# Side-chain edits in an antibody Fv designed against a YolD-like protein

The target was a YolD-like protein from Gracilibacillus.

Target sequence: MEKDMEKPILSVDQLEEMETTLNEALENSLPVTIKYHKNKRIHQVTGSIKTPKNGKITIVTSDDILFINIGEIIGVNTL

Starting Fv, with each chain numbered sequentially: VH: QVQLQQSGAELVKPGASVKLSCKASGYTYILLNINWVRQRPEQGLEWIGWINPSDGDAQYNEKFKGKATLTTDTSSSTAYMQLSRLTSEDSAVYFCARSGFAAYFDYWGQGTLVTVSA VL: DIVMTQSPATLSVTPGDRVSLSCRASQSVGKYLHWYQQKSHESPRLLIKYASSLQSGIPSRFSGSGSGSDFTLSINSVEPEDVGVYYCQNTLQSPTTFGAGTKLELK

A model of the two together, with the target as the first chain:
């Protein structure tokens, strides 16, 4: 059973690291795994990102296209 | 070096249209958004909208829908803003600025003065 | 829209003073709050991103603090070249919004 979770508080260093990871992934066409907090749950999605839009990240998975508010993102890794 | 070079000052009559340009250099143009900002005399900064150069998608502040139209030409790394049906309220300096995922504006053009005078 | 309220509107200082500029958001913006300086007849310049991260090339006398809805830009020893208008910006939600600015001037 999943528990409701409070949104983790990110440091400035974590925010800058996420930005660097996203920029590198976009520039080099690398897939990413994004962790995000929405509706009191932590979610994870893996896919290809598109050029940033209006405070949102577009991620294309095998099944879906998702739009994630930048304020909801709590972690980003390349594969 | 990243640079945003804007077109020269415009003096136009009420009711006319003007097309401003913002030429980007020093980075891969399609990877980041171009924003437009208005600054009227002795006033602060108003975000007009932004355009994504990779697909030409634009989003606008509701205040500027119908006034501003944003376009881009990837072959010349140039963003454009057309301002239509100009009135004296449109007299201002207009800046372009780039932004990435976090949407802060790290580089700005030098600004273009638009003066609307009968 | 998130309203950004800056105070004071104008701040008169003497070189060497320590000063603080306030920016308050109408709702939480987390750390997605950035500061700009605009000198007379120039474009704005990014000073601080994420409330407290100093942009490369910006003098260390500038610092930022805050999270959520209440933010401060500090200059620990004002220099004459710091004269200008300072703006805060919200980028958590669209539309991105700026405060009305704080004008820093010499006495």
């Amino acid at each position: 059973m999943e528990k409701d979770m409070e949104k983790p508080i990110l440091s400035v260093d974590q925010l800058e690291e996420m930005e660097t990871t996203l920029n590198e992934a976009l520039e080099n066409s690398l897939p990413v795994t994004i962790k995000y907090h929405k509706n009191k749950r932590i979610h994870q999605v893996t896919g290809s990102i598109k050029t940033p839009k209006n405070g949102k990240i577009t991620i294309v998975t095998s099944d879906d296209i998702l739009f994630i508010n930048i304020g909801e993102i709590i972690g980003v890794n390349t594969l | 070096q990243v640079q945003l070079q804007q077109s020269g000052a415009e003096l136009v009559k009420p009711g006319a249209s003007v097309k401003l340009s913002c030429k980007a250099s020093g980075y891969t143009y399609i990877l980041l958004n171009i924003n437009w900002v208005r600054q009227r005399p002795e006033q602060g900064l108003e975000w007009i909208g932004w355009i994504n150069p990779s697909d030409g998608d634009a989003q606008y502040n509701e205040k500027f829908k119908g006034k501003a139209t944003l376009t881009t030409d990837t072959s010349s790394s140039t963003a454009y803003m057309q301002l239509s049906r100009l009135t004296s309220e449109d007299s201002a300096v207009y800046f372009c600025a780039r932004s990435g995922f976090a949407a802060y504006f790290d580089y700005w053009g030098q600004g273009t003065l638009v003066t609307v005078s009968a | 829209d998130i309203v950004m309220t800056q105070s004071p509107a104008t701040l008169s200082v003497t070189p060497g003073d320590r000063v603080s500029l306030s920016c308050r958001a109408s709702q939480s913006v987390g750390k997605y709050l950035h500061w700009y300086q605009q000198k007379s007849h120039e474009s704005p310049r990014l000073l601080i991103k994420y409330a407290s991260s100093l942009q490369s090339g910006i003098p260390s006398r500038f610092s930022g603090s805050g999270s959520g809805s209440d933010f401060t830009l500090s200059i620990n020893s004002v220099e004459p070249e710091d004269v200008g208008v300072y703006y805060c910006q919200n980028t958590l939600q669209s539309p991105t919004t700026f405060g009305a600015g704080t004008k820093l001037e010499l006495k």

Nothing here was measured: the structures and all effects on binding came from a structure prediction model and are, presumably, reasonable guesses.

## 1. Light-chain S94R

The predicted effect of light-chain S94R was strongly negative. In the starting design, this CDR-L3 serine hydrogen-bonded to target N54. With arginine, the complex could not be modelled reliably, possibly because the long, charged side chain did not fit where a small hydroxyl had.

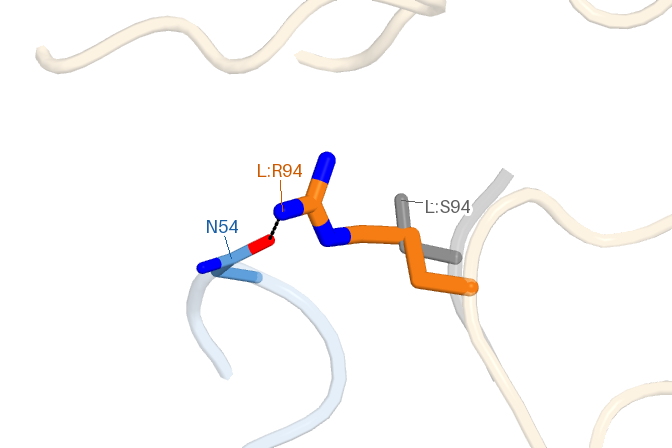
Light-chain S94R beside target N54, with the old side chain in gray, the new one in orange and the target in blue. Here and below, any dashes link polar atoms that lie close in one sampled model; the text counts only contacts that most of the models share.

## 2. Light-chain K31Y

Light-chain K31Y was strongly favored by the calculation and entered the parent sequence. Both residues at this CDR-L1 position lay against target V12 and L15, so the ring probably covered the same hydrophobic patch better than a flexible, charged lysine. Elsewhere, heavy-chain D57 lost its packing against target K53.

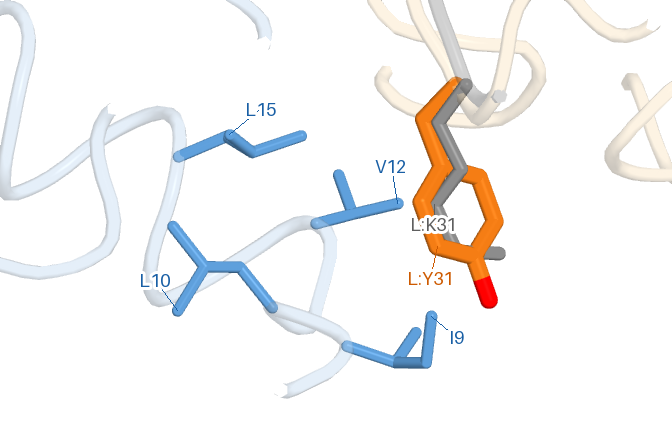
Light-chain K31Y with target I9, L10, V12 and L15.

## 3. Heavy-chain N35T

The calculation disfavored heavy-chain N35T, and the edit was dropped. The CDR-H1 asparagine had only grazed target N54, while threonine made no persistent target contact. Although light-chain Y31 gained a contact with target L10, the branched threonine may have suited the polar surroundings of target N54 less well.

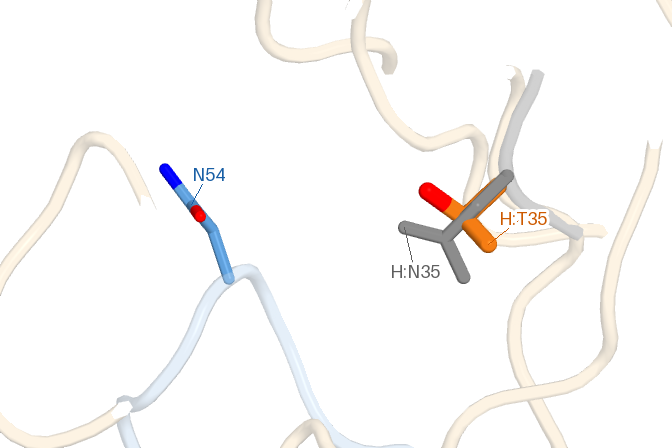
Heavy-chain N35T with target N54.

## 4. Light-chain Y50I

Light-chain Y50I had a large negative predicted effect and was not retained. The CDR-L2 tyrosine had rested against target V12, L15, E16 and E19 and hydrogen-bonded to E19. Isoleucine offers neither a broad ring nor a hydroxyl, which may explain why the variant had no dependable placement on the target.

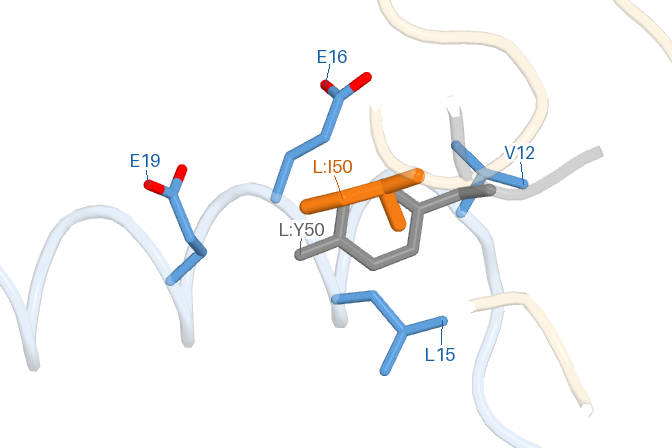
Light-chain Y50I with target V12, L15, E16 and E19.

## 5. Heavy-chain Y104R

Heavy-chain Y104R was strongly disfavored, leaving the parent sequence unchanged. In CDR-H3, a salt bridge to target E19 replaced the tyrosine's hydrogen bond and packing with that residue. Heavy-chain N33 and N52 gained hydrogen bonds to target T51, heavy-chain D55 switched its salt bridge from target K53 to K50, and heavy-chain L31 lost its packing against target L26. Charge pairing apparently could not replace the tyrosine's fit.

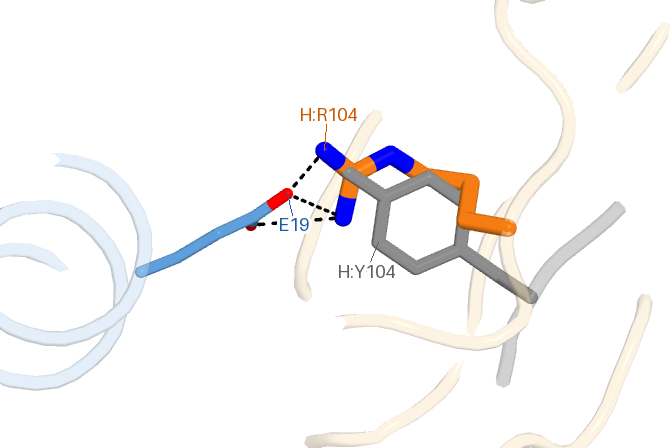
Heavy-chain Y104R with target E19.

## 6. Light-chain K49H

For light-chain K49H, the predicted effect was strongly negative, and lysine was kept. This framework position went from marginal contact with target E16 to hydrogen bonding and packing with it. However, light-chain Y50 lost its packing against target V12, and heavy-chain D55 its salt bridge to target K53. These losses may have outweighed the local gain.

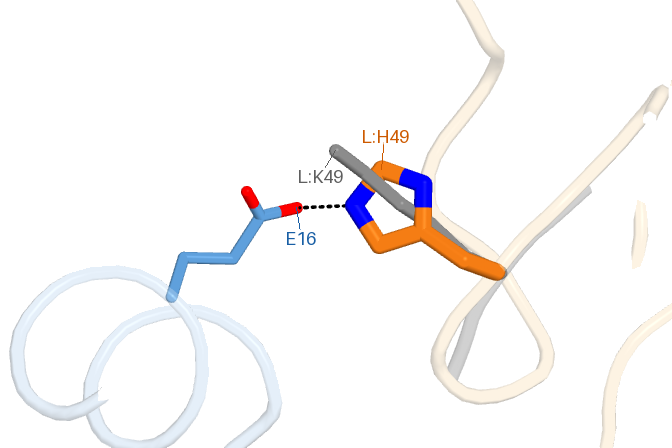
Light-chain K49H with target E16.

## 7. Heavy-chain Y104F

The calculation strongly disfavored heavy-chain Y104F, which was discarded. Phenylalanine still lay against target E19 but could not hydrogen-bond to it. Heavy-chain D57 regained packing with target K53, while light-chain Y50 lost its own with target V12. Because the edit removed only a hydroxyl, the bond to the glutamate was probably important.

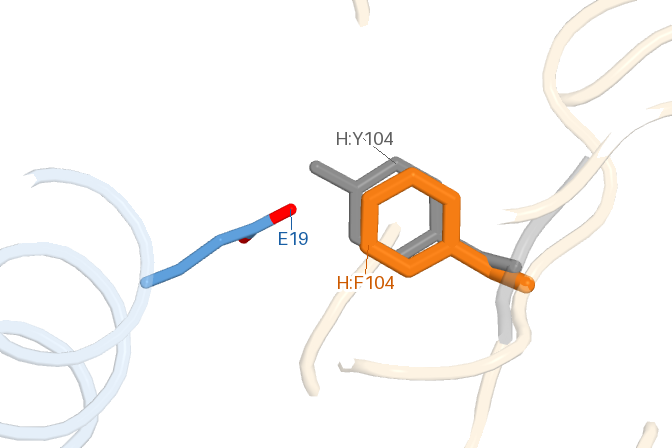
Heavy-chain Y104F with target E19.

## 8. Light-chain K49R

Light-chain K49R had a negative predicted effect and was not carried forward. Arginine turned a glancing contact with target E16 into a salt bridge. As with histidine, the contacts of light-chain Y50 with target V12 and heavy-chain D55 with target K53 disappeared, suggesting that engaging the glutamate from here unsettled the wider interface.

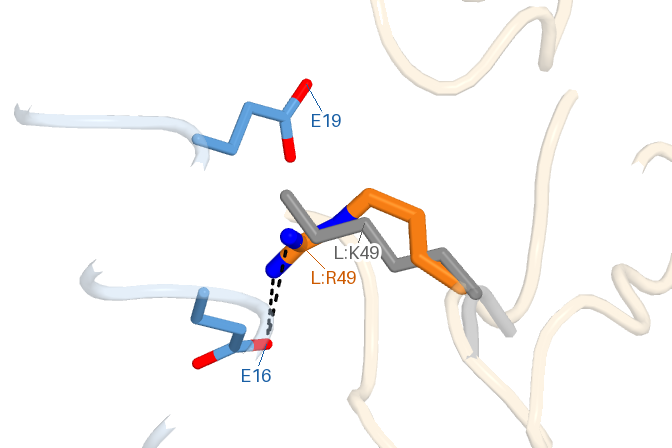
Light-chain K49R with target E16 and E19.

## 9. Light-chain Y31V

Light-chain Y31V was disfavored, so tyrosine stayed. Where the ring had covered target V12 and L15, valine only brushed L15, and the neighboring light-chain Y32 also lost its packing against that leucine. Hydrophobicity without sufficient reach seemed inadequate here.

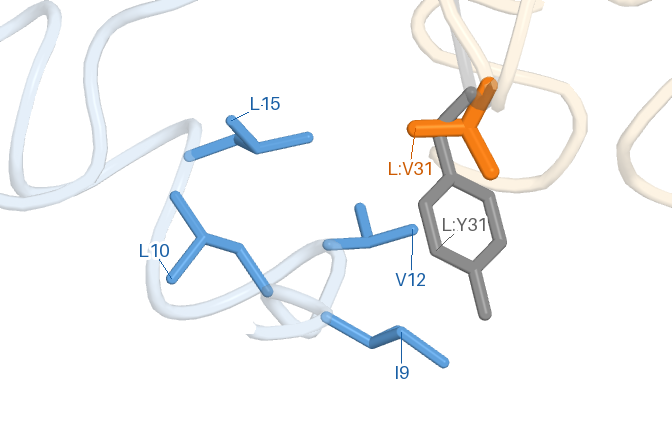
Light-chain Y31V with target I9, L10, V12 and L15.

## 10. Heavy-chain G100Q

The predicted effect of heavy-chain G100Q was strongly negative, and the parent sequence stood. This CDR-H3 glycine had made only slight contact with target P52, yet glutamine left the binding geometry uncertain. The loop may have lacked room for the side chain or needed glycine's backbone freedom.

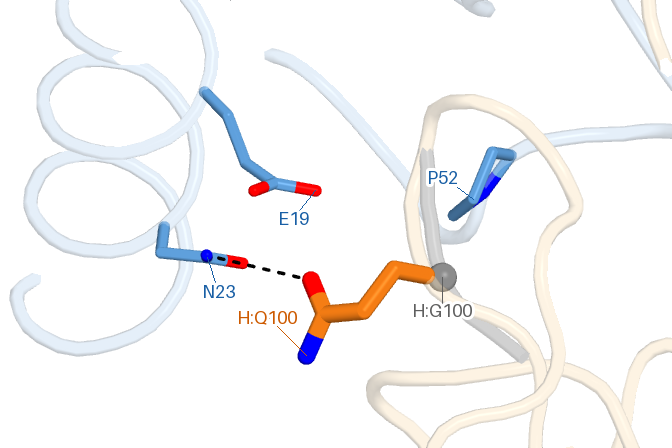
Heavy-chain G100Q with target E19, N23 and P52.

## 11. Light-chain Y32L

The calculation disfavored light-chain Y32L, and it was set aside. The CDR-L1 tyrosine had packed against target L15 and I70 and hydrogen-bonded to the I70 backbone. Leucine maintained no consistent target contact, and heavy-chain D55 lost its salt bridge to target K53. The shorter side chain probably could not span this hydrophobic surface.

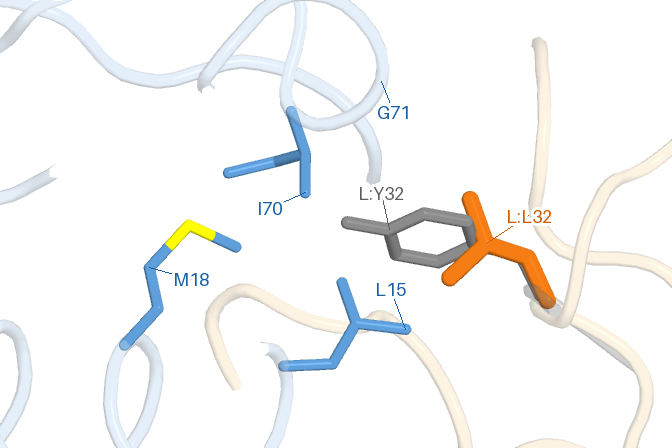
Light-chain Y32L with target L15, M18, I70 and G71.

## 12. Heavy-chain D55G

Heavy-chain D55G gave a negative predicted effect and was not kept. The CDR-H2 aspartate had formed a salt bridge with target K53, and glycine supplied no lasting contact in its place. Loss of the charge pair was the simplest explanation, although added loop flexibility may have contributed.

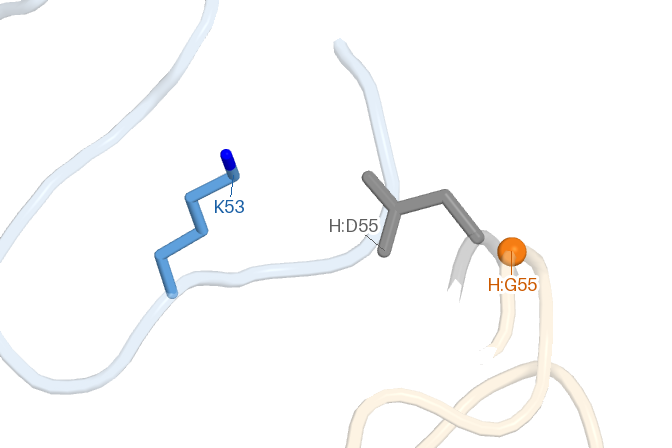
Heavy-chain D55G with target K53.

## 13. Heavy-chain F101T

Heavy-chain F101T was strongly disfavored, and phenylalanine remained. Its ring had extended from CDR-H3 into a largely hydrophobic site formed by target L22, N23, L26, I49, P52 and I57. No trustworthy arrangement of the complex emerged with the small, polar threonine, consistent with removal of a central anchor.

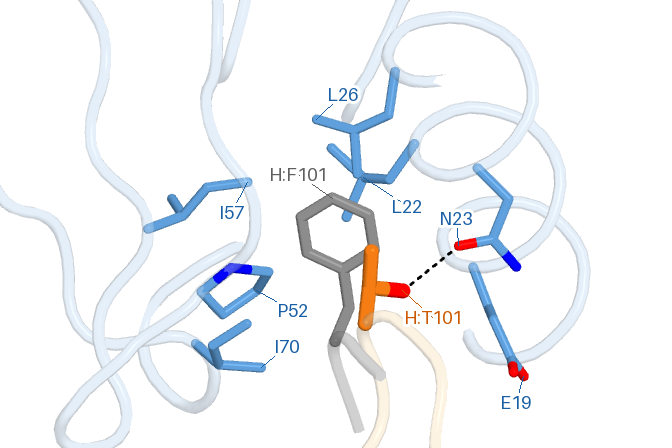
Heavy-chain F101T with target E19, L22, N23, L26, P52, I57 and I70.

## 14. Light-chain Y32F

Light-chain Y32F had a positive predicted effect and joined K31Y in the parent sequence. Phenylalanine gave up the hydrogen bond to the target I70 backbone, kept the packing against target L15 and I70, and added G71. Together with the leucine variant, this suggested that the ring mattered, whereas the hydroxyl may not have repaid the cost of its removal from water.

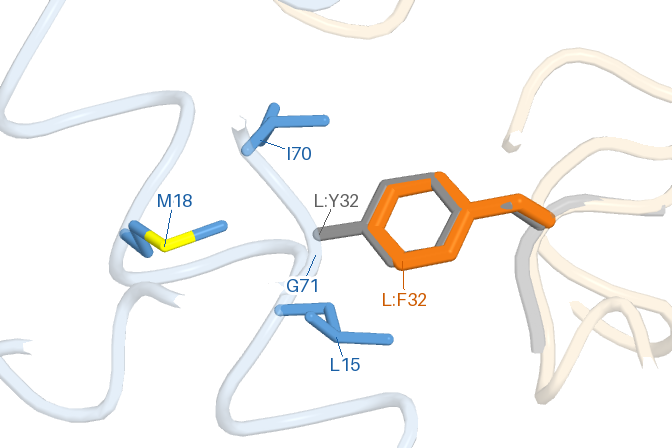
Light-chain Y32F with target L15, M18, I70 and G71.

## 15. Light-chain Y31V with F32 present

Repeated in the new parent sequence, light-chain Y31V was strongly disfavored and again dropped. Valine merely skimmed target V12 and L15, both of which tyrosine had covered. The result supported a preference for a large ring here, whichever aromatic residue came next in the loop.

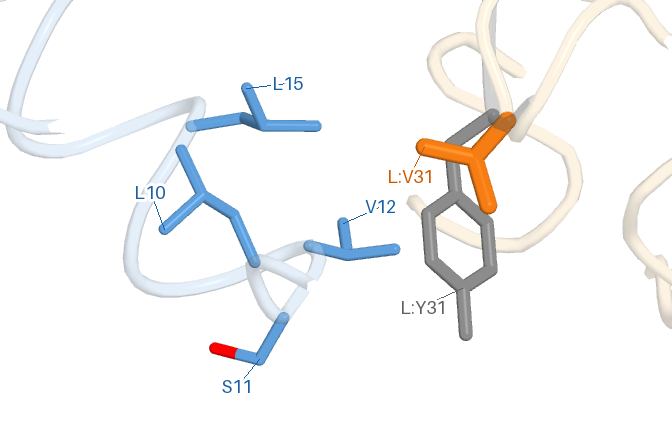
Light-chain Y31V with target L10, S11, V12 and L15.

## 16. Heavy-chain Y104L

For heavy-chain Y104L, the predicted effect was strongly negative, so tyrosine was retained. The parent's packing and hydrogen bond with target E19 gave way to a complex too uncertain to interpret. With arginine and phenylalanine also disfavored, the position appeared to need both ring and hydroxyl.

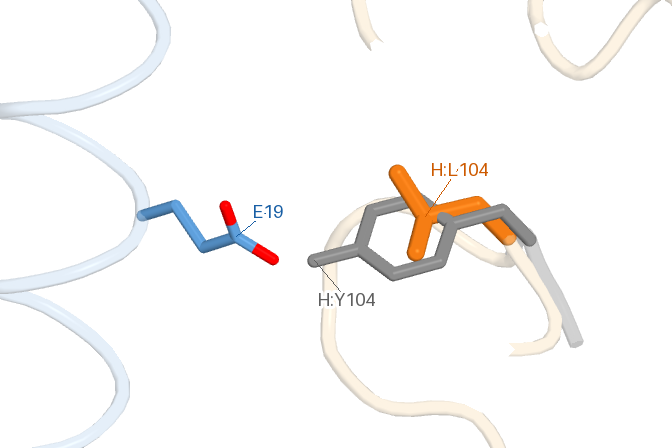
Heavy-chain Y104L with target E19.

## 17. Light-chain S52R

Light-chain S52R was essentially neutral in the calculation and was not adopted. The CDR-L2 serine had scarcely reached target V12, whereas arginine packed against it. The added contact brought no evident benefit, perhaps because light-chain Y31 and Y50 already covered that valine.

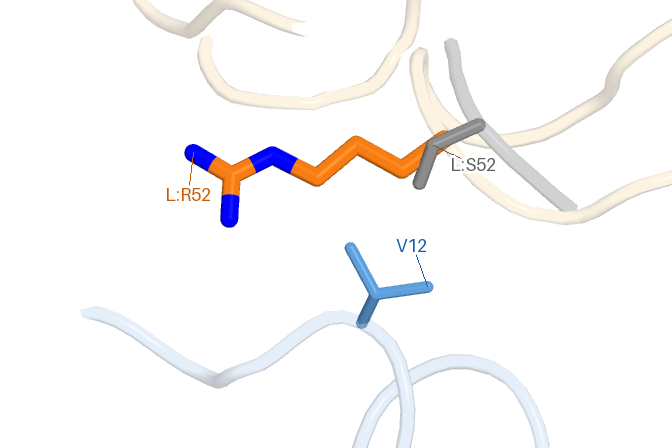
Light-chain S52R with target V12.

## 18. Heavy-chain S54Y

The calculation favored heavy-chain S54Y, and the edit was kept. In CDR-H2, tyrosine lay against target T51, which serine had only grazed. Heavy-chain N52 exchanged its packing against target T51 for hydrogen bonds to T51 and the P52 backbone. Heavy-chain D57 gained packing with target K53, while heavy-chain I30 lost its backbone hydrogen bond to target T51. The benefit could have come from the ring, the rearranged neighbors or both.

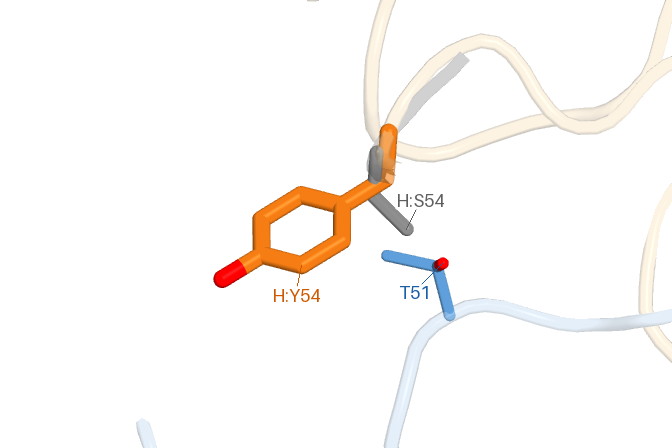
Heavy-chain S54Y with target T51.

## Final design and target preferences

The best design combined light-chain K31Y+Y32F with heavy-chain S54Y. It was strongly favored over the starting sequence, and its interface was predicted with confidence.

Final sequence: VH: QVQLQQSGAELVKPGASVKLSCKASGYTYILLNINWVRQRPEQGLEWIGWINPYDGDAQYNEKFKGKATLTTDTSSSTAYMQLSRLTSEDSAVYFCARSGFAAYFDYWGQGTLVTVSA VL: DIVMTQSPATLSVTPGDRVSLSCRASQSVGYFLHWYQQKSHESPRLLIKYASSLQSGIPSRFSGSGSGSDFTLSINSVEPEDVGVYYCQNTLQSPTTFGAGTKLELK

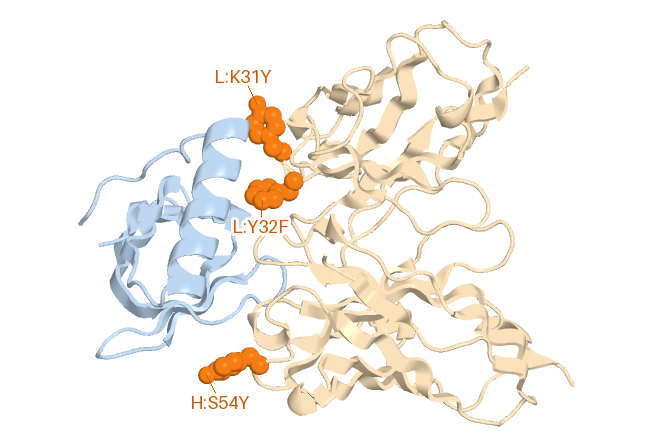
The final complex, with the target in pale blue, the binder in pale orange, and light-chain K31Y+Y32F and heavy-chain S54Y as orange spheres.

The predictions favored an interface carried by aromatic side chains. Heavy-chain F101 filled the hydrophobic site around target L22, L26, I49 and I57, light-chain Y31 covered target V12 and L15, and light-chain F32 met target L15, I70 and G71. At target E19, the preferred partners were tyrosines able to donate hydrogen bonds, namely heavy-chain Y104 and light-chain Y50.

Along the target loop from T51 to N54, the calculation favored heavy-chain Y54 against the threonine, acidic heavy-chain D55 opposite the lysine, and the compact polar residues heavy-chain N35 and light-chain S94 near the asparagine. Heavy-chain N33, W50, N52 and D57 also contacted this loop but were never varied.

The predictions argued against replacing interface rings with aliphatic or small polar side chains, and against placing long side chains at heavy-chain G100 or light-chain S94. They also disfavored new polar contacts to target E16 or E19 from light-chain position 49 or heavy-chain position 104, which came with the loss of existing contacts elsewhere.